# Side-chain preferences of a minibinder for an Achromobacter tail assembly chaperone-like protein

The site on this target, a phage tail assembly chaperone-like domain-containing protein from Achromobacter, mixes nonpolar side chains with charged and polar groups across strands, loops and helices. A binder has to cover the nonpolar surface without leaving the polar groups cut off from water and unpaired. All structures and binding effects described here are computed, not measured.

Target sequence: MAFVWKNSGWFESIEGGYRVDPEYKAELMTGQVIEHYIATAEDGRPYLEKRPDPTVENLAQAVRADRDELLRLSDWSQMPDVSESIRAAYVPYRQALRDITSQARFPMNVVFPEKPKAN

Starting binder, 86 residues in four helices: SSDEEREKKLEALKKRLIKIFKEYGFFPDDFMRNLVVNAIDNPNGFSFAEKLLDRLAEYFPNSISFKKFKKEFLKELKKILEELNQ

Predicted starting complex, target first:
Amino acid sequence: MAFVWKNSGWFESIEGGYRVDPEYKAELMTGQVIEHYIATAEDGRPYLEKRPDPTVENLAQAVRADRDELLRLSDWSQMPDVSESIRAAYVPYRQALRDITSQARFPMNVVFPEKPKAN
Amino acid sequence: SSDEEREKKLEALKKRLIKIFKEYGFFPDDFMRNLVVNAIDNPNGFSFAEKLLDRLAEYFPNSISFKKFKKEFLKELKKILEELNQ
């Protein structure tokens, strides 16, 4: 029943949308797999377009997000009542995390430091 | 009209999922907007989103943040789909 495309959605009769045949909608919905998505042409017509790969910026943001999360998960190791041996073990780990964007391969194939083994 | 009301409701639900994408920044906005459309308008949308995110995880191997993003996205998507079915 919803064969009108507008704002990346399907509607029954919305004004300013692009109406398609039921068969064409079925083609779009079937072709919308991992590698393709439904894009909007300049005139409003929906069509299948190949999904873009992540950009270098997207990959860099992922590395920074992992660094930030690993720093957050290790904040406990720097609290005043944590033992000196644990605190000392985590200082170089956390410093390697802060320096993660300095790796020559950044943002590709970055090597994250291993957590201290001092359970 | 009822279409205009539905459009506003769908846009509000899509914004909830898009907000999660923007917090993590793993992909371009257009790609993530279309993932949200697939998930909401496809009868198997949850399964599709889960499979797509598993394939995309290959760009971010062993990423703790990607795993967290996937979990948050699928949790919110499940909630949205339940709201739409009521």

Each round edits the parent sequence, meaning the best design so far, and is compared with it.

## The binder's middle helices

Round 1, D30E/F31Q/R33I/Y59F, ranks higher and becomes the parent sequence. Binder Phe59 still lies against target Asp53 and Pro54, without the tyrosine's hydrogen bond to Asp53. Binder position 31 shifts from target Arg51 to Tyr37, position 33 leaves target Ser8, and position 30 has no lasting contact before or after. These contacts do not explain the gain.

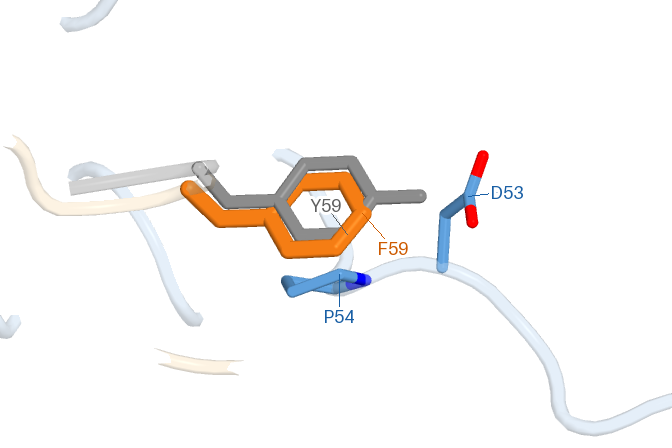
Y59F beside target Asp53 and Pro54, with the old side chain in gray, the new one in orange and target residues in blue. Dashes in these pictures mark polar contacts in a single prediction; the description keeps to bonds found in a majority of the models.

Round 2, R6K/Q31V/F59Y, ranks about level, so the parent sequence stays. Binder Lys6 reproduces arginine's contacts with target Trp10 and Phe11, while Val31 trades target Tyr37 for Arg51 and Pro52. Binder Tyr59 regains the hydrogen bond to target Asp53 with no net benefit, suggesting that the ring matters more than the hydroxyl.

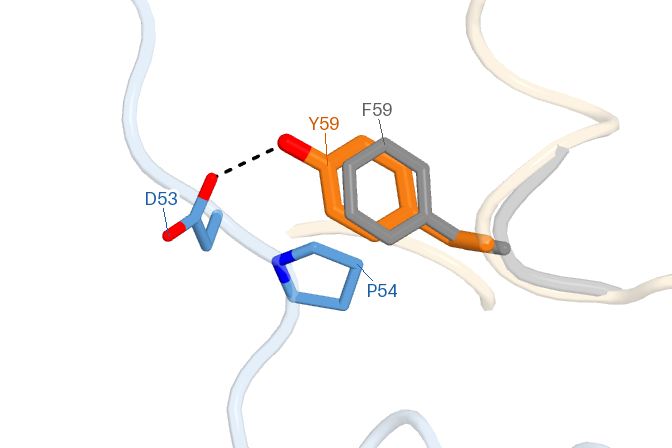
F59Y beside target Asp53 and Pro54.

In round 3, G25N/N34S/E82K leaves predicted binding essentially unchanged and is not kept. The backbone hydrogen bond from binder position 25 moves from target Gln61 to Asn58. Binder Ser34 touches target Tyr37, whereas asparagine bonded to Ser8, and binder position 82 stays off the interface.

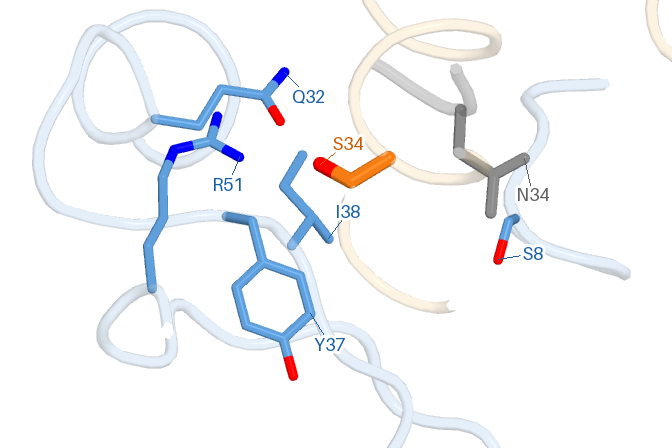
N34S among target Ser8, Gln32, Tyr37, Ile38 and Arg51.

## The first helix and the region around target Phe11

Round 4, D3M/E7M/R55Y, is predicted to bind more weakly. Binder Asp3 hydrogen-bonds to the target backbone from Glu12 to Ile14 and to the Ser13 side chain, whereas methionine only grazes Glu12. Binder Met7 keeps target Phe11 but loses glutamate's salt bridge to Lys6 and hydrogen bond to Asn7. Binder Tyr55 likewise gives up a salt bridge to target Glu35. The lost polar pairings are a plausible cause.

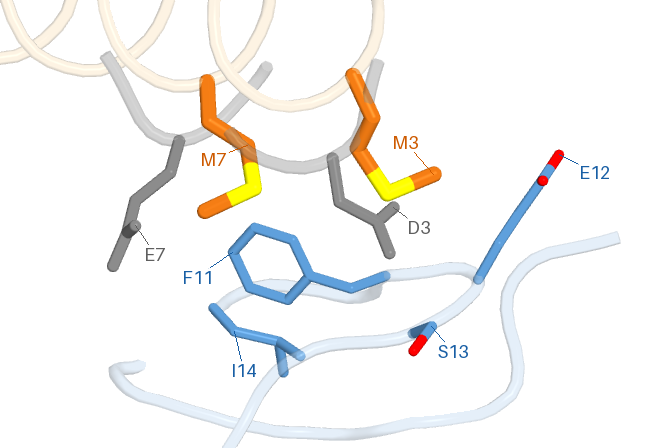
D3M/E7M near target Phe11, Glu12, Ser13 and Ile14, with the old binder laid onto the new pose.

D3W/F59I/F60M, in round 5, ranks far lower. The edits remove binder Asp3's hydrogen bonds and both aromatic rings that rest on target Pro54. The complex cannot be modelled reliably, so the new contacts are unknown.

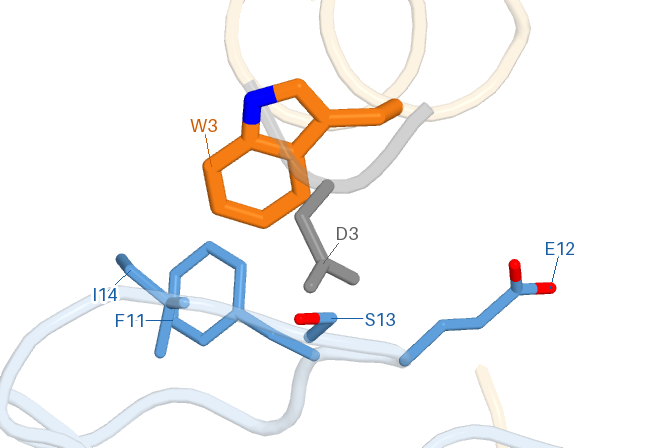
D3W beside target Phe11, Glu12, Ser13 and Ile14.

Round 6, D3W/I64N, also ranks far lower and yields no trustworthy pose. The bulky tryptophan is a suspect shared with round 5, but the second edit removes binder Ile64's nonpolar contact with target Leu70 and could contribute.

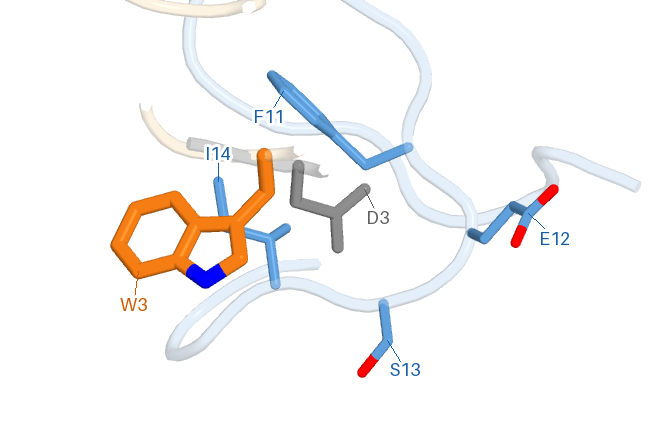
D3W with target Phe11, Glu12, Ser13 and Ile14.

In round 7, D3Y/L35T is expected to hurt binding. Binder position 35 touches target Gln32 either way, but Tyr3 retains only target Phe11. Nearby, binder Arg6 loses target Trp10 and Phe11, and binder Glu7 loses its salt bridge. Aspartate's short carboxylate, well suited to backbone NH groups, may hold this whole helix end in place.

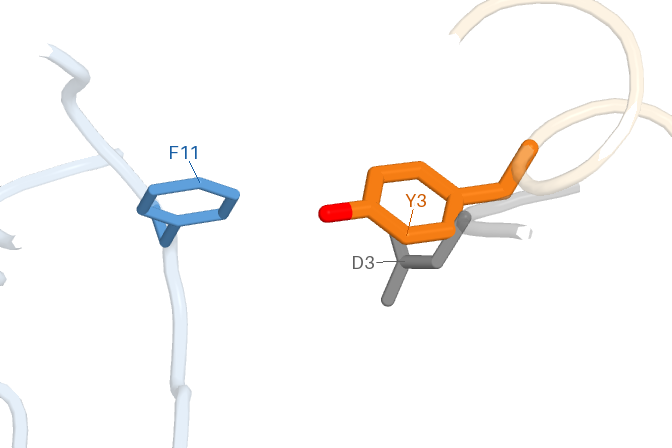
D3Y near target Phe11, with the old binder laid onto the new pose.

## The target helix bearing Asp66

Round 8, F26L/I64Y, ranks lower. Binder Leu26 touches target Ala62 as phenylalanine did. Binder Tyr64 preserves the backbone hydrogen bond to target Asp66 but lies against Glu69 instead of Leu70. Losing an aliphatic match with leucine may be the cost, though the smaller side chain at binder position 26 could also matter.

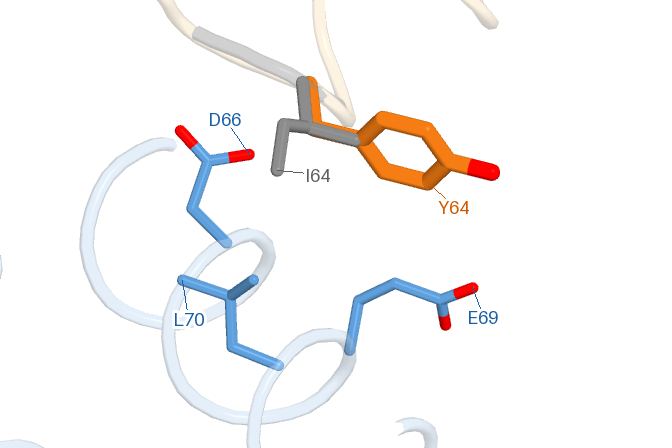
I64Y beside target Asp66, Glu69 and Leu70.

N62G/S65T makes no clear difference to the ranking in round 9 and is set aside. Binder position 62 has no lasting target contact. Binder Thr65 keeps serine's backbone and side-chain hydrogen bonds to target Asp66, loses one to the Ala65 backbone, and adds packing against Asp66 and Glu69.

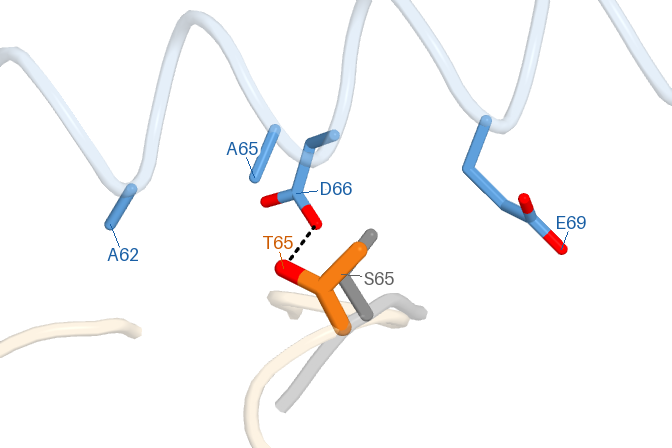
S65T among target Ala62, Ala65, Asp66 and Glu69.

## Contacts at both ends of the site

Round 10, K14R/E23K/N34S/P43D, ranks alongside the parent sequence and does not replace it. Binder Arg14 bonds to the backbone of target Asn7 and Ser8, where lysine reached only Asn7, while binder Ser34 loses asparagine's hold on Ser8. That gain and loss may cancel. Binder positions 23 and 43 remain away from the target.

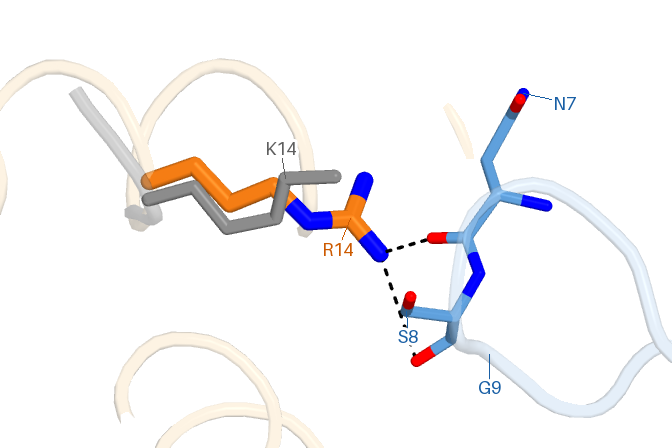
K14R beside target Asn7, Ser8 and Gly9.

With D3F/R6L/K51S, round 11 is predicted to bind much more weakly. Binder Phe3 and Leu6 make no sustained contact, forfeiting the hydrogen bonds to target Trp10 and Glu12 through Ile14, and binder Glu7 loses its polar partners. Binder position 51 only brushes target Ile34 either way, so loosening of the first helix is the likelier cause.

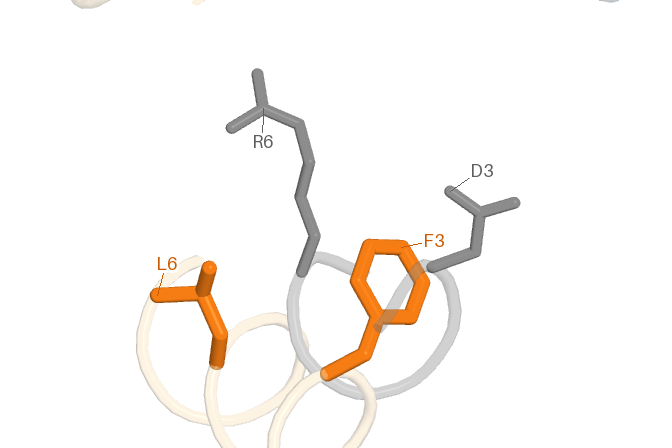
D3F/R6L, with the old binder laid onto the new pose and no target residue close enough to draw.

Round 12, Q31R/K51I/F59L/S65H, ranks far lower. Binder His65 lacks serine's side-chain hydrogen bond to target Asp66. Binder Leu59 keeps target Pro54 but loses Asp53, and the neighboring binder Phe60 slips off Pro54. Binder Arg31 adds target Pro52 to its Tyr37 contact, and position 51 remains marginal. Two neighboring patches appear to weaken together.

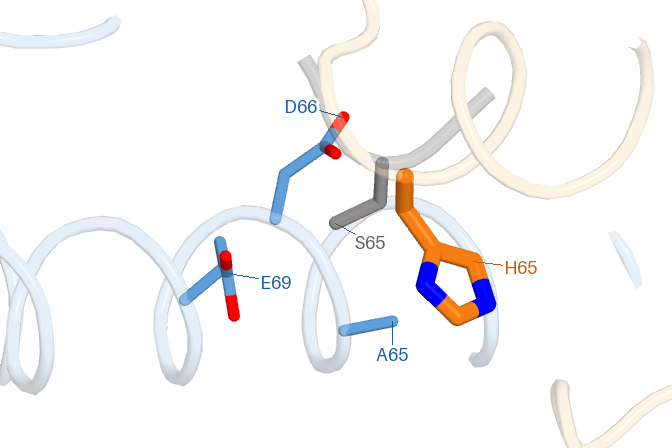
S65H beside target Ala65, Asp66 and Glu69.

## The center of the interface and its flanks

V37N/R55Y/F60Y, in round 13, is predicted to bind more tightly and becomes the parent sequence. Binder Asn37 hydrogen-bonds to the backbone of target Ser8, where valine had no lasting contact. Binder Tyr60 keeps phenylalanine's packing on target Pro54, Leu59 and Ala62. Binder Tyr55 stays on target Ile34 without arginine's salt bridge, so this edit, also present in round 4, is tolerable here. Elsewhere, binder Glu30 gains a hydrogen bond to target Tyr37, while Asp3 loses several contacts. No single edit can be credited.

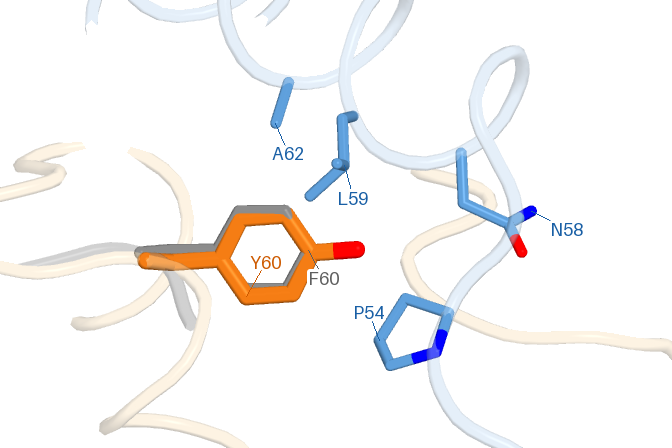
F60Y among target Pro54, Asn58, Leu59 and Ala62.

Round 14, Q31F/N37V, ranks lower. In the parent sequence, binder Gln31 now hydrogen-bonds to target Arg51 and touches Tyr37 and Pro52; phenylalanine keeps only Pro52. Binder Val37 cannot form the bond to target Ser8. Restoring these starting residues suggests that at least one of the two amides is useful.

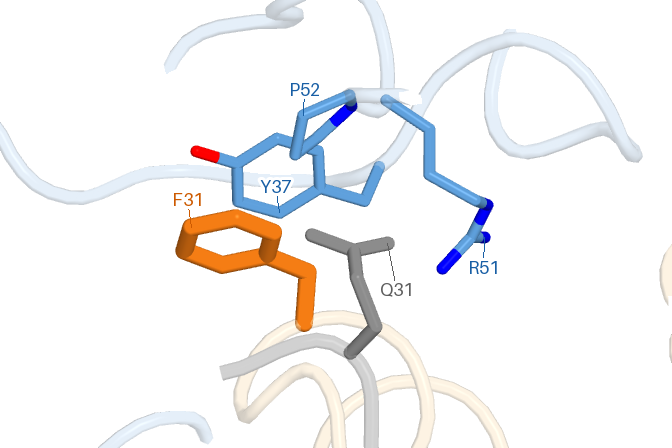
Q31F beside target Tyr37, Arg51 and Pro52.

In round 15, R6V/F27L/E30D/Y60R is expected to hurt binding severely. Binder Arg60 keeps target Ala62 but loses Pro54 and Leu59, nonpolar partners that probably suit a ring better than a charged chain. The shorter binder Asp30 loses the hydrogen bond to target Tyr37, and binder Gln31 no longer packs against Arg51 or Pro52. Binder positions 6 and 27 lose only faint contacts.

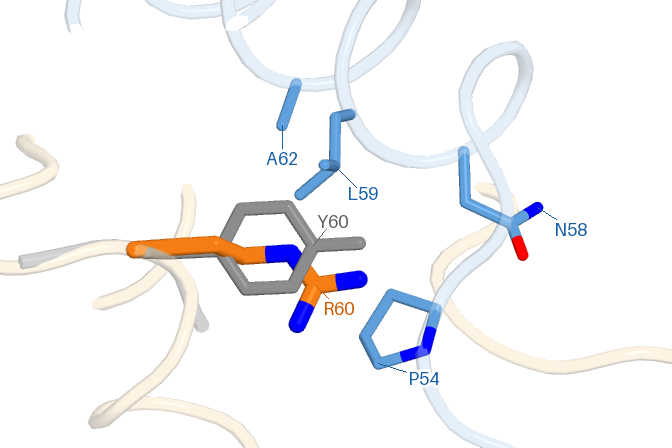
Y60R among target Pro54, Asn58, Leu59 and Ala62.

Round 16, I18L/S65T, ranks higher and is carried forward. Binder Thr65 retains serine's main hydrogen bonds to target Asp66, and position 18 has no lasting target contact. New packing appears elsewhere, from binder Phe27 onto target Arg51 and Pro54 and from binder Leu56 onto Pro54. Since S65T gave no net gain in round 9, Leu18 may be adjusting the binder's own packing, although the different parent sequence leaves this uncertain.

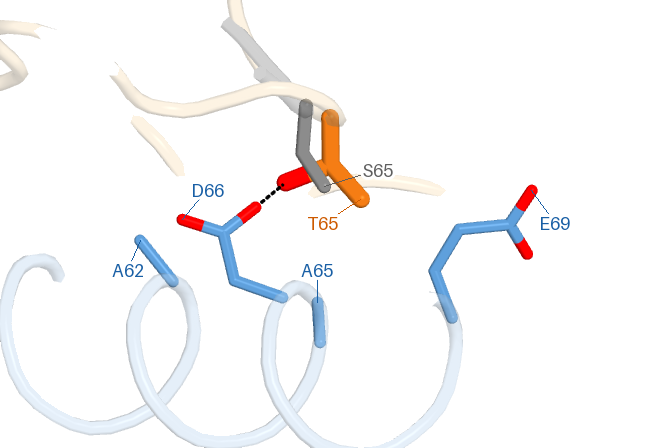
S65T with target Ala62, Ala65, Asp66 and Glu69.

E7A/L52T/P61K, in round 17, is predicted to bind more weakly. Binder Ala7 keeps target Phe11 but loses Ile14, and binder Thr52 keeps target Arg51 but loses Ile34. Binder Lys61 grazes target Met108 and Asn109, where proline had no lasting contact, and binder Phe27 leaves target Arg51 and Pro54. The shorter side chains at 7 and 52 plausibly leave nonpolar surface uncovered.

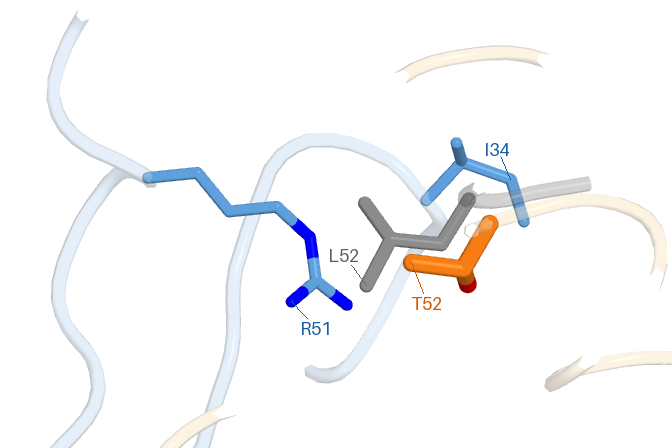
L52T beside target Ile34 and Arg51.

## What the target asks of a binder

The best design comes from round 16 and carries I18L/D30E/F31Q/R33I/V37N/R55Y/Y59F/F60Y/S65T. It ranks far higher than the starting binder, and its interface is predicted with confidence.

Final sequence: SSDEEREKKLEALKKRLLKIFKEYGFFPDEQMINLVNNAIDNPNGFSFAEKLLDYLAEFYPNSITFKKFKKEFLKELKKILEELNQ

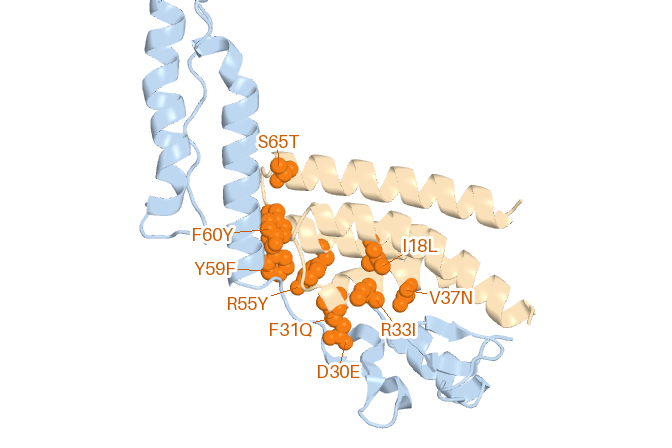
The whole final complex, with the target in pale blue, the binder in pale orange and side chains that differ from the start as orange spheres.

Because every round combines edits, preferences at single positions are inferences. The predictions favor a nonpolar center around target Pro54, with phenylalanine or tyrosine at binder positions 59 and 60, supported by binder Phe27 and Leu56. Binder Leu52 and Tyr55 cover target Ile34, and binder Ile64 meets target Leu70.

Around that center, they favor polar groups matched to specific partners: a small hydroxyl side chain at binder position 65 for target Asp66, binder Gln31 for target Arg51, and binder Asn37 for the backbone of target Asn7 and Ser8. Binder Glu7 and Glu30 supply the length to reach target Ile14 and Tyr37, respectively. Binder Asp3 is worth retaining, since every design replacing it ranks lower, although its hydrogen bonds are absent from the final model.

The changes to avoid, on these predictions, are large hydrophobic residues at binder position 3, loss of the rings at 59 and 60, shorter side chains at 7 and 52, tyrosine or asparagine at 64, and histidine at 65.